Design review of a minibinder against a PemK-like protein

The target was a PemK-like protein from Vulcanimicrobiota bacterium.

Target sequence: MTPGSIVVVDWRDALPESGEPSKQRPAVVVGRGDLFHGDFGYLLVVPLTGDAAMCIAEASVEVPPTRENYCSKRCYALSWNVQSVPKRRVRATEARVTAAELKAIRDQIARLVER

Starting binder sequence: MKISKEEAMKFLVKEIVKAFKEDDIEIDLNDPDFDNQGWLIADAPSKAKENGELEAYKKMKKIMDKFGDEFLKPDKLREILKEAKKKLNQ

The predicted pose of the binder on its target:
């Protein structure tokens, strides 16, 4: 699982109506590969959704469907909802976002915590 | 590759079911975004590669190279995932 990979995250134990992601859901790996590797037990991810109502301007990235991302309709990477998840919750897939999309997501995250 | 669309779909469904049993992944047909969950298909080749099942991995890649644009359309994806869910419950 490398930056830009789409993974499945098990959020089935989310609190009801907490606003947390729920169920088993796709997410984009966005953490630096040199920091989130080996025996470090976490990944930094953003949820991927088809629900445009969850988007925030300048904090979500549109992901149009491609063969490489396996989306069938337009998806959205929710940069505002970046989170650390234990690797044990995560399953790899062959799906990926583009390098440009990964950069856009990372740039949004940086601005969310910027000086 | 000489494989019919129907044979390709059956092979994918088999590999999806196998991968989901190993990964404890559930298919939720009531999800409002159900017909945009192609990541469910993408799990199977990743699992095959992880398990060293290289011939199954390569076959799934060739299938997606040939039929992927069709299989990832919402209506066809729904058909594939419904069939996989049926077999998971067997």
């Amino acid at each position: 699982m490398t930056p830009g990979s789409i993974v499945v995250v098990d959020w089935r134990d989310a609190l009801p109506e907490s606003g947390e992601p729920s169920k088993q859901r796709p997410a984009v790996v966005v953490g630096r590969g040199d920091l989130f590797h080996g025996d470090f037990g976490y990944l930094l991810v953003v949820p991927l959704t088809g629900d445009a109502a969850m988007c925030i301007a300048e904090a979500s990235v549109e992901v149009p469907p491609t063969r490489e991302n396996y989306c069938s309709k337009r998806c959205y990477a929710l940069s505002w909802n970046v989170q650390s998840v234990p690797k044990r919750r995560v399953r790899a897939t062959e799906a990926r976002v583009t390098a440009a999309e990964l950069k856009a997501i990372r740039d949004q995250i940086a601005r969310l915590v910027e000086r | 590759m000489k494989i019919s669309k129907e044979e390709a779909m059956k092979f994918l469904v088999k590999e999806i079911v196998k991968a989901f049993k190993e990964d404890d992944i559930e298919i939720d047909l009531n999800d409002p975004d159900f017909d945009n969950q192609g990541w469910l298909i993408a799990d199977a080749p990743s699992k095959a590669k992880e398990n060293g099942e290289l011939e199954a991995y390569k076959k799934m890649k060739k299938i997606m190279d040939k039929f992927g644009d069709e299989f990832l359309k919402p209506d066809k994806l729904r058909e594939i995932l419904k069939e996989a869910k049926k077999k998971l419950n067997q």

Every structure and binding outcome here is a prediction from a computed model, not a measurement.

The first mutant put aspartate in place of the binder's Gly38, valine in place of Ile41 and methionine in place of Leu72. All three old residues met target Tyr70, the glycine only faintly, and Leu72 also made a backbone hydrogen bond to target Ser72. The variant showed unchanged predicted binding and was not kept. The binder shifted, with Asp38 bonding to target Ser72 while Val41 and Met72 largely lost contact, so gains and losses may have cancelled.

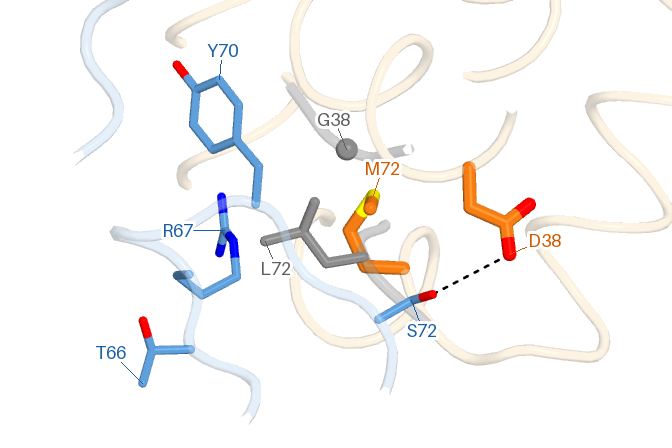
Methionine in place of Leu72 and aspartate in place of Gly38 near target Arg67, Tyr70 and Ser72, with old side chains gray, new ones orange and target residues blue. Only one of the repeated predictions is pictured each time, with dashes for its possible hydrogen bonds; the text goes by what most predictions agree on, which may be fewer bonds.

Next came serine in place of the binder's Asp31, glutamate in place of Asp65 and phenylalanine in place of Asp69. Asp31 had formed a salt bridge with target Arg25, while Asp65 bonded through backbone to target Arg67 and Asp69 paired with its charge. Predicted binding deteriorated sharply, and the starting design remained the running best. The model could not place this mutant reliably. Removing two acidic partners of target arginines was a plausible cause, though no swap was tested alone.

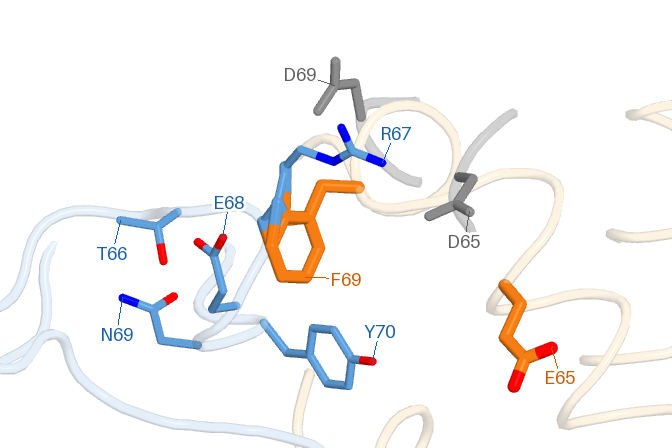
Phenylalanine in place of Asp69 and glutamate in place of Asp65, with target Thr66 through Tyr70.

A single swap put tyrosine in place of Trp39, which lay in the binder's second helix against target Val8 and Pro26. The complex was predicted to be tighter, and this mutant became the running best. Tyr39 kept both contacts, and the binder's Ala42 gained contact with target Glu94. The smaller ring may have covered the same nonpolar patch while letting the helix settle more closely.

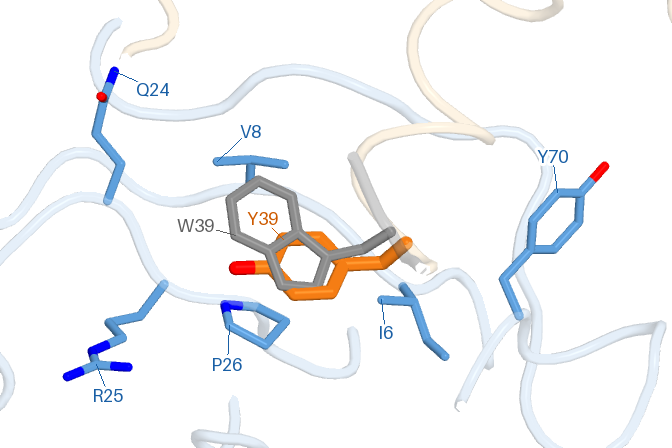
Tyrosine in place of Trp39, near target Val8, Pro26 and Tyr70.

The following mutant had phenylalanine in place of the binder's Ile25, alanine in place of Ser46 and aspartate in place of Glu53. Ile25 had grazed target Val8 and Gln24, Ser46 had bonded to the backbone of target Ala92 and touched Thr93, and Glu53 had no lasting contact. Together the swaps had a neutral influence on predicted binding and were set aside. Phe25 reached target Val8 and Arg91, while Ala46 kept only Thr93. New packing perhaps offset the lost hydrogen bond.

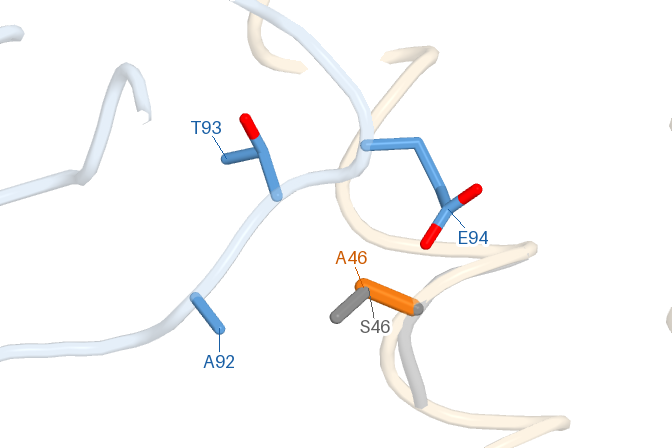
Alanine in place of Ser46, beside target Ala92, Thr93 and Glu94.

Another combined tryptophan in place of the binder's Tyr39, phenylalanine in place of Asp43 and glutamate in place of Ser46. Tyr39 had covered target Val8 and Pro26, Asp43 had skimmed target Arg91 through Thr93, and Ser46 had bonded to target Ala92. With these introduced, the model gave steady binding, and the running best stood. Phe43 lay against target Arg91 and Thr93, and Glu46 along target Ala92 through Glu94. That added contact may have compensated for the return to tryptophan.

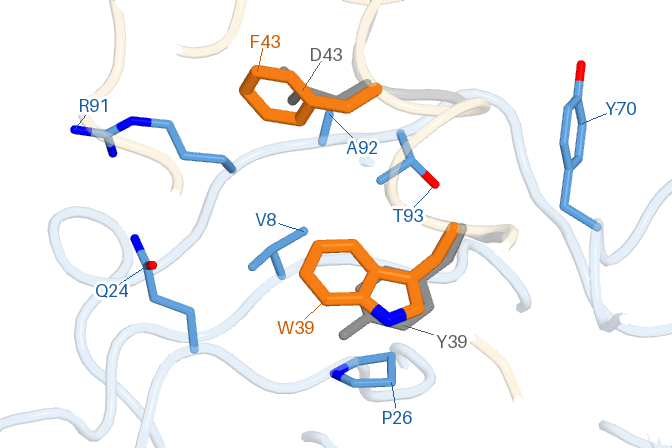
Tryptophan in place of Tyr39 and phenylalanine in place of Asp43, with target Val8, Pro26, Arg91 and Thr93.

Then came glutamate in place of the binder's Asp23, aspartate in place of Asn36 and leucine in place of Lys73. Asp23 had held target Arg91 by a salt bridge and a backbone hydrogen bond, Asn36 had bonded to the backbone of target Ser72 and Lys73, and the binder's Lys73 had brushed target Ser72. The variant showed much poorer predicted binding and was dropped. Glu23 merely touched the arginine, Leu73 made no contact, and Asp36 turned to the backbone of target Gly50. Aspartate lacks asparagine's hydrogen-bond donor, which could explain that move, but the lost salt bridge may also have mattered.

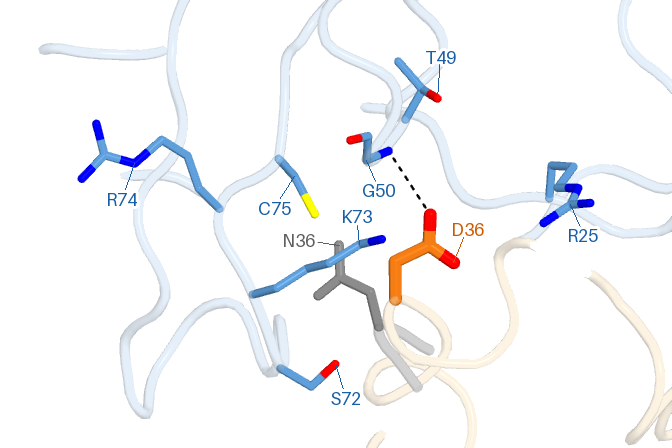
Aspartate in place of Asn36, near target Gly50, Ser72 and Lys73.

The next mutant carried serine in place of the binder's Asn36, tryptophan in place of Tyr39 and methionine in place of Leu72. The old residues had engaged, respectively, the target's Ser72 and Lys73 backbone, its Val8 and Pro26, and its Tyr70 and Ser72. Predicted binding fell far below the running best, so none was kept. Ser36 also switched to target Gly50, Trp39 added a backbone bond to target Tyr70, and Met72 lost the bond to target Ser72. The tryptophan and methionine had each appeared in neutral mutants, which cast suspicion on losing Asn36 without proving it responsible.

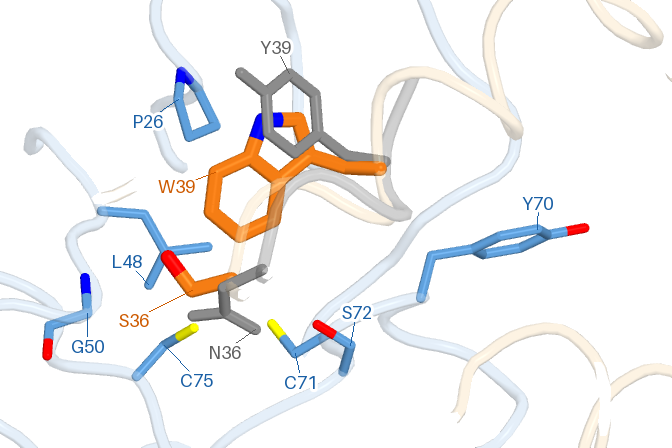
Tryptophan in place of Tyr39 and serine in place of Asn36, with target Pro26, Gly50, Tyr70 and Ser72.

A further mutant put methionine in place of the binder's Pro45, aspartate in place of Glu53 and valine in place of Leu77. Pro45 had rested against target Glu94, Glu53 had no regular partner, and Leu77 had only grazed target Ser72. The complex was predicted to be tighter, and all three swaps entered the running best. Met45 spanned target Tyr70 and Glu94, the other two gained nothing directly, and the binder's Asp43 acquired a salt bridge with target Arg91. Methionine's longer reach and better fit within a helix offered a likely explanation, although it was not isolated.

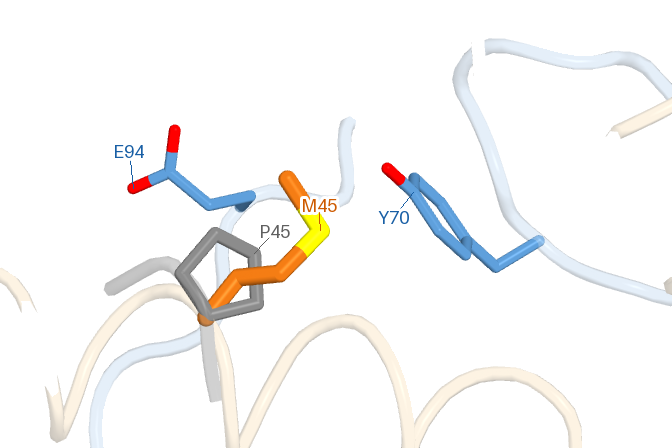
Methionine in place of Pro45, with target Tyr70 and Glu94.

Valine in place of the binder's Tyr39 came with methionine in place of Ile41 and glutamate in place of Met64. Tyr39 had covered target Val8 and Pro26, the other two had flanked target Tyr70, and Met64 also bonded through backbone to target Arg67. The swaps strongly disfavored predicted binding and were discarded. Val39 moved to target Ile6 and Tyr70, Met41 lost contact, and Glu64 added a salt bridge with target Arg67. The new charge pair apparently could not make up for the disrupted nonpolar packing.

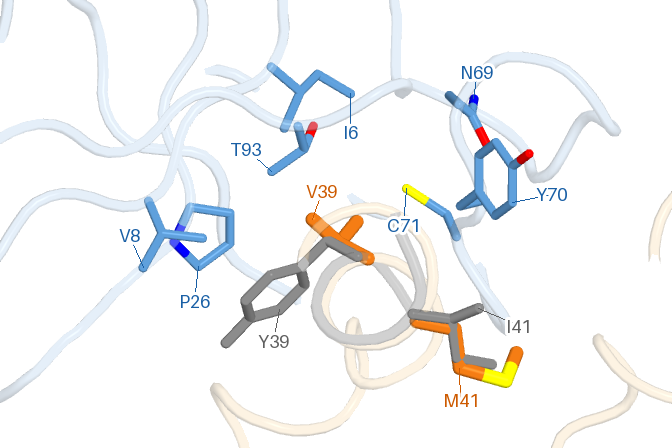
Valine in place of Tyr39 and methionine in place of Ile41, near target Ile6, Val8, Pro26 and Tyr70.

Next were valine in place of the binder's Phe20, phenylalanine in place of Ile25 and leucine in place of Met45. Phe20 had brushed target Arg91, Ile25 had leaned against it, and Met45 had spanned target Tyr70 and Glu94. Introducing them left predicted binding steady and the running best unchanged. Val20 lost contact and Phe25 moved to target Gln24. Leu45 kept both of methionine's partners, suggesting that either nonpolar side chain could serve there.

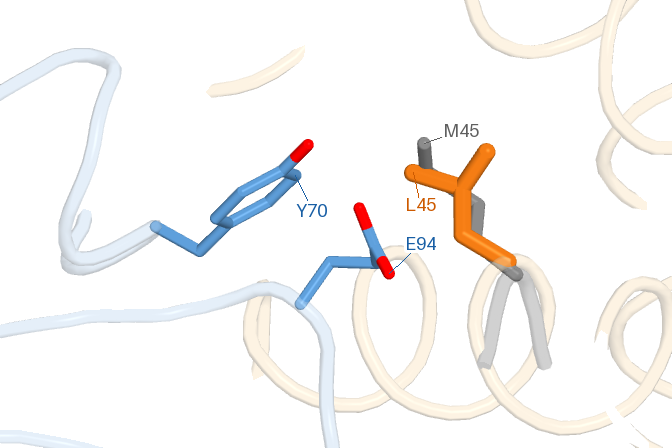
Leucine in place of Met45, with target Tyr70 and Glu94.

Another mutant had tyrosine in place of the binder's Asp43, methionine in place of Leu72 and glutamate in place of Lys86. Asp43 had paired with target Arg91, Leu72 had met target Arg67, Tyr70 and Ser72, and Lys86 had no steady contact. The variant showed no real change in predicted binding and was not adopted. Tyr43 lay against target Arg91 and Thr93, Met72 kept Tyr70 and Ser72, and Glu86 made no contact. Ring packing seemed a fair trade for the salt bridge.

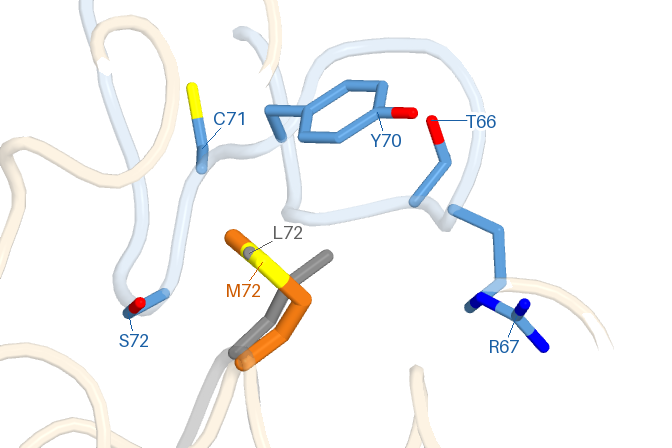
Methionine in place of Leu72, near target Arg67, Tyr70 and Ser72.

Leucine in place of the binder's Ala42 was tried alone. The alanine had nestled among target Tyr70, Glu94 and Ala95, with a backbone-to-backbone hydrogen bond to Glu94. Predicted binding deteriorated versus the running best, which kept its alanine. Leu42 touched target Tyr70 and Thr93 but lost the bond, and the binder's Tyr39 left target Val8. The larger side chain probably held the two backbones apart.

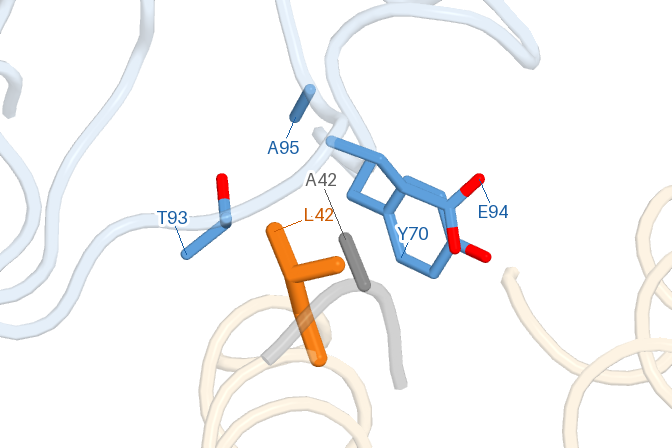
Leucine in place of Ala42, among target Tyr70, Thr93, Glu94 and Ala95.

Valine in place of the binder's Ala42 followed, together with valine in place of Ala19 and lysine in place of Glu26. Ala42 had bonded to target Glu94, Ala19 had grazed target Arg91, and Glu26 had a salt bridge with target Arg12 and a backbone bond to Gln24. The complex was predicted to be looser, and the mutant was dropped. Val19 changed little, Lys26 lost both interactions, and Val42 lost the backbone bond as leucine had. Crowding and charge reversal could each have contributed.

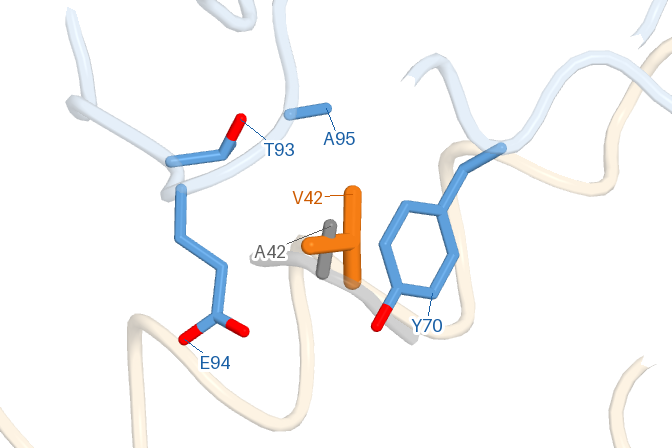
Valine in place of Ala42, among target Tyr70, Thr93, Glu94 and Ala95.

The next mutant put alanine in place of the binder's Val17, phenylalanine in place of Asp43 and alanine in place of Ser46. Val17 had no lasting contact, Asp43 had paired with target Arg91, and Ser46 had bonded to target Ala92 and touched Thr93. The swaps favored predicted binding and were all carried forward. Ala17 made no contact, Phe43 lay against target Arg91 and Thr93, and Ala46 against target Ala92 and Thr93. The binder's Asp24 also regained its bonds to target Arg12 and Gln24. Phe43 and Ala46 had appeared separately in neutral mutants, so the benefit may have depended on their pairing or on the other changes.

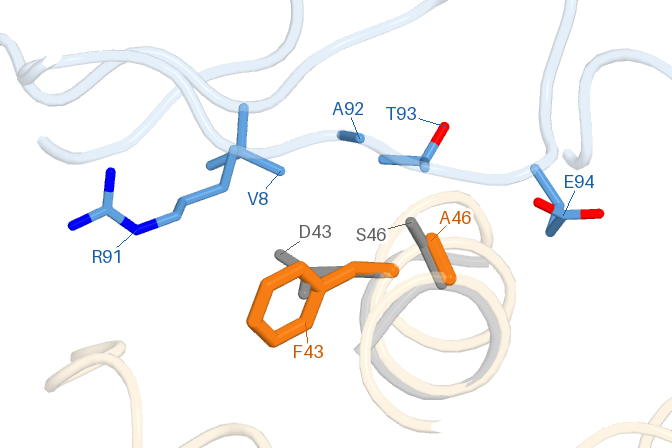
Phenylalanine in place of Asp43 and alanine in place of Ser46, along target Arg91 through Glu94.

Then came lysine in place of the binder's Leu40, phenylalanine in place of Lys49 and glutamate in place of Tyr57. Leu40 had skimmed target Val8, while Lys49 formed a salt bridge with target Glu94 and Tyr57 hydrogen-bonded to it. With these introduced, predicted binding was far looser, and the running best stood. No dependable arrangement of the complex emerged. Removing both partners of Glu94 while adding a nearby negative charge was a plausible cause, as was placing lysine near a nonpolar patch.

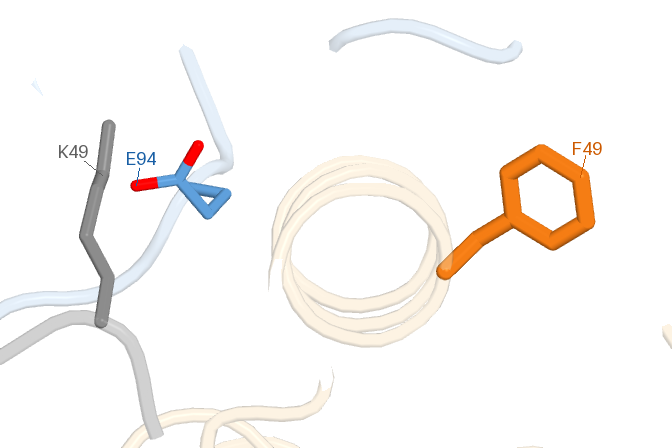
Phenylalanine in place of Lys49 beside target Glu94, with the mutant overlaid on the earlier design's pose.

Valine in place of the binder's Ala46 changed a residue that had rested against target Ala92 and Thr93. The variant showed unchanged predicted binding and was not kept. Val46 also reached target Glu94, but the binder's Lys49 lost its salt bridge there, so the two effects may have balanced.

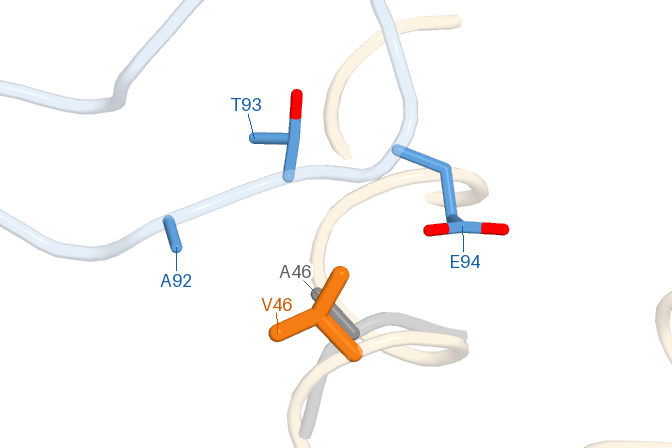
Valine in place of Ala46, beside target Ala92, Thr93 and Glu94.

Glycine in place of the binder's Ala42 removed the methyl group that had touched target Tyr70, Glu94 and Ala95. Predicted binding held steady, and the running best retained alanine. Gly42 lost the packing but preserved the backbone bond to target Glu94. Alongside the leucine and valine results, this suggested that close backbone approach mattered more than filling space.

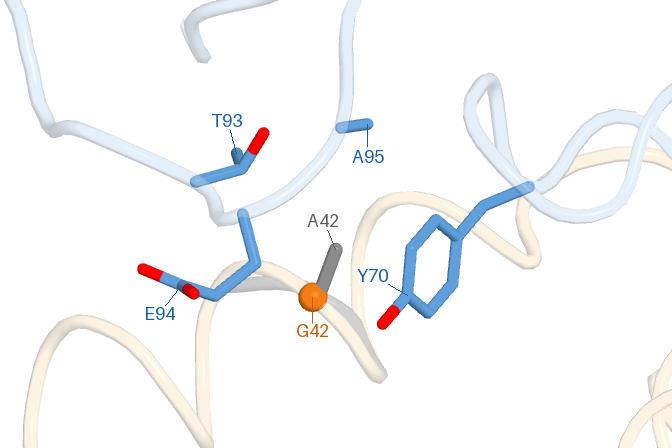
Glycine in place of Ala42, among target Tyr70, Thr93, Glu94 and Ala95.

The best design overall carried Ala17, Tyr39, Phe43, Met45, Ala46, Asp53 and Val77. It had a confidently modelled interface and far better predicted binding than the start.

Final binder sequence: MKISKEEAMKFLVKEIAKAFKEDDIEIDLNDPDFDNQGYLIAFAMAKAKENGDLEAYKKMKKIMDKFGDEFLKPDKVREILKEAKKKLNQ

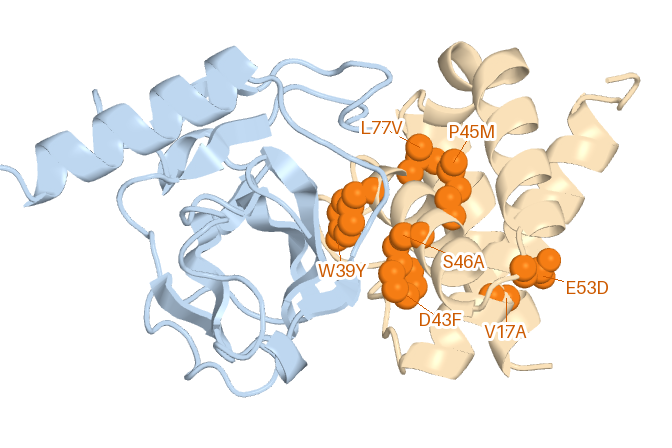
The whole final complex, with the target pale blue, the binder pale orange and side chains that differ from the start shown as orange spheres.

The predictions favored a binder whose second helix fitted closely against this target. At binder position 39, tyrosine over target Val8 and Pro26 did better than tryptophan. Position 42 needed alanine or glycine, apparently to allow the backbone bond to target Glu94. The preferred combination also had an aromatic ring at 43 against target Arg91 and Thr93, methionine or leucine at 45 across target Tyr70 and Glu94, and alanine or valine at 46 beside target Ala92, though the gains at these positions came from grouped swaps.

Around that helix, and again on grouped evidence, the predictions favored keeping the binder's Asn36 against the backbone of target Ser72 and Lys73, and its Lys49 and Tyr57 around target Glu94. They also favored acidic binder residues facing the target's basic ones: Asp23 at Arg91, Asp24 and Glu26 at Arg12, Asp31 at Arg25, and Asp69 at Arg67. The clearest thing to avoid was bulk at binder position 42. Mutants that replaced Asn36, removed the ring at 39, stripped acidic partners from the arginines or took away both partners of target Glu94 were also predicted to bind worse.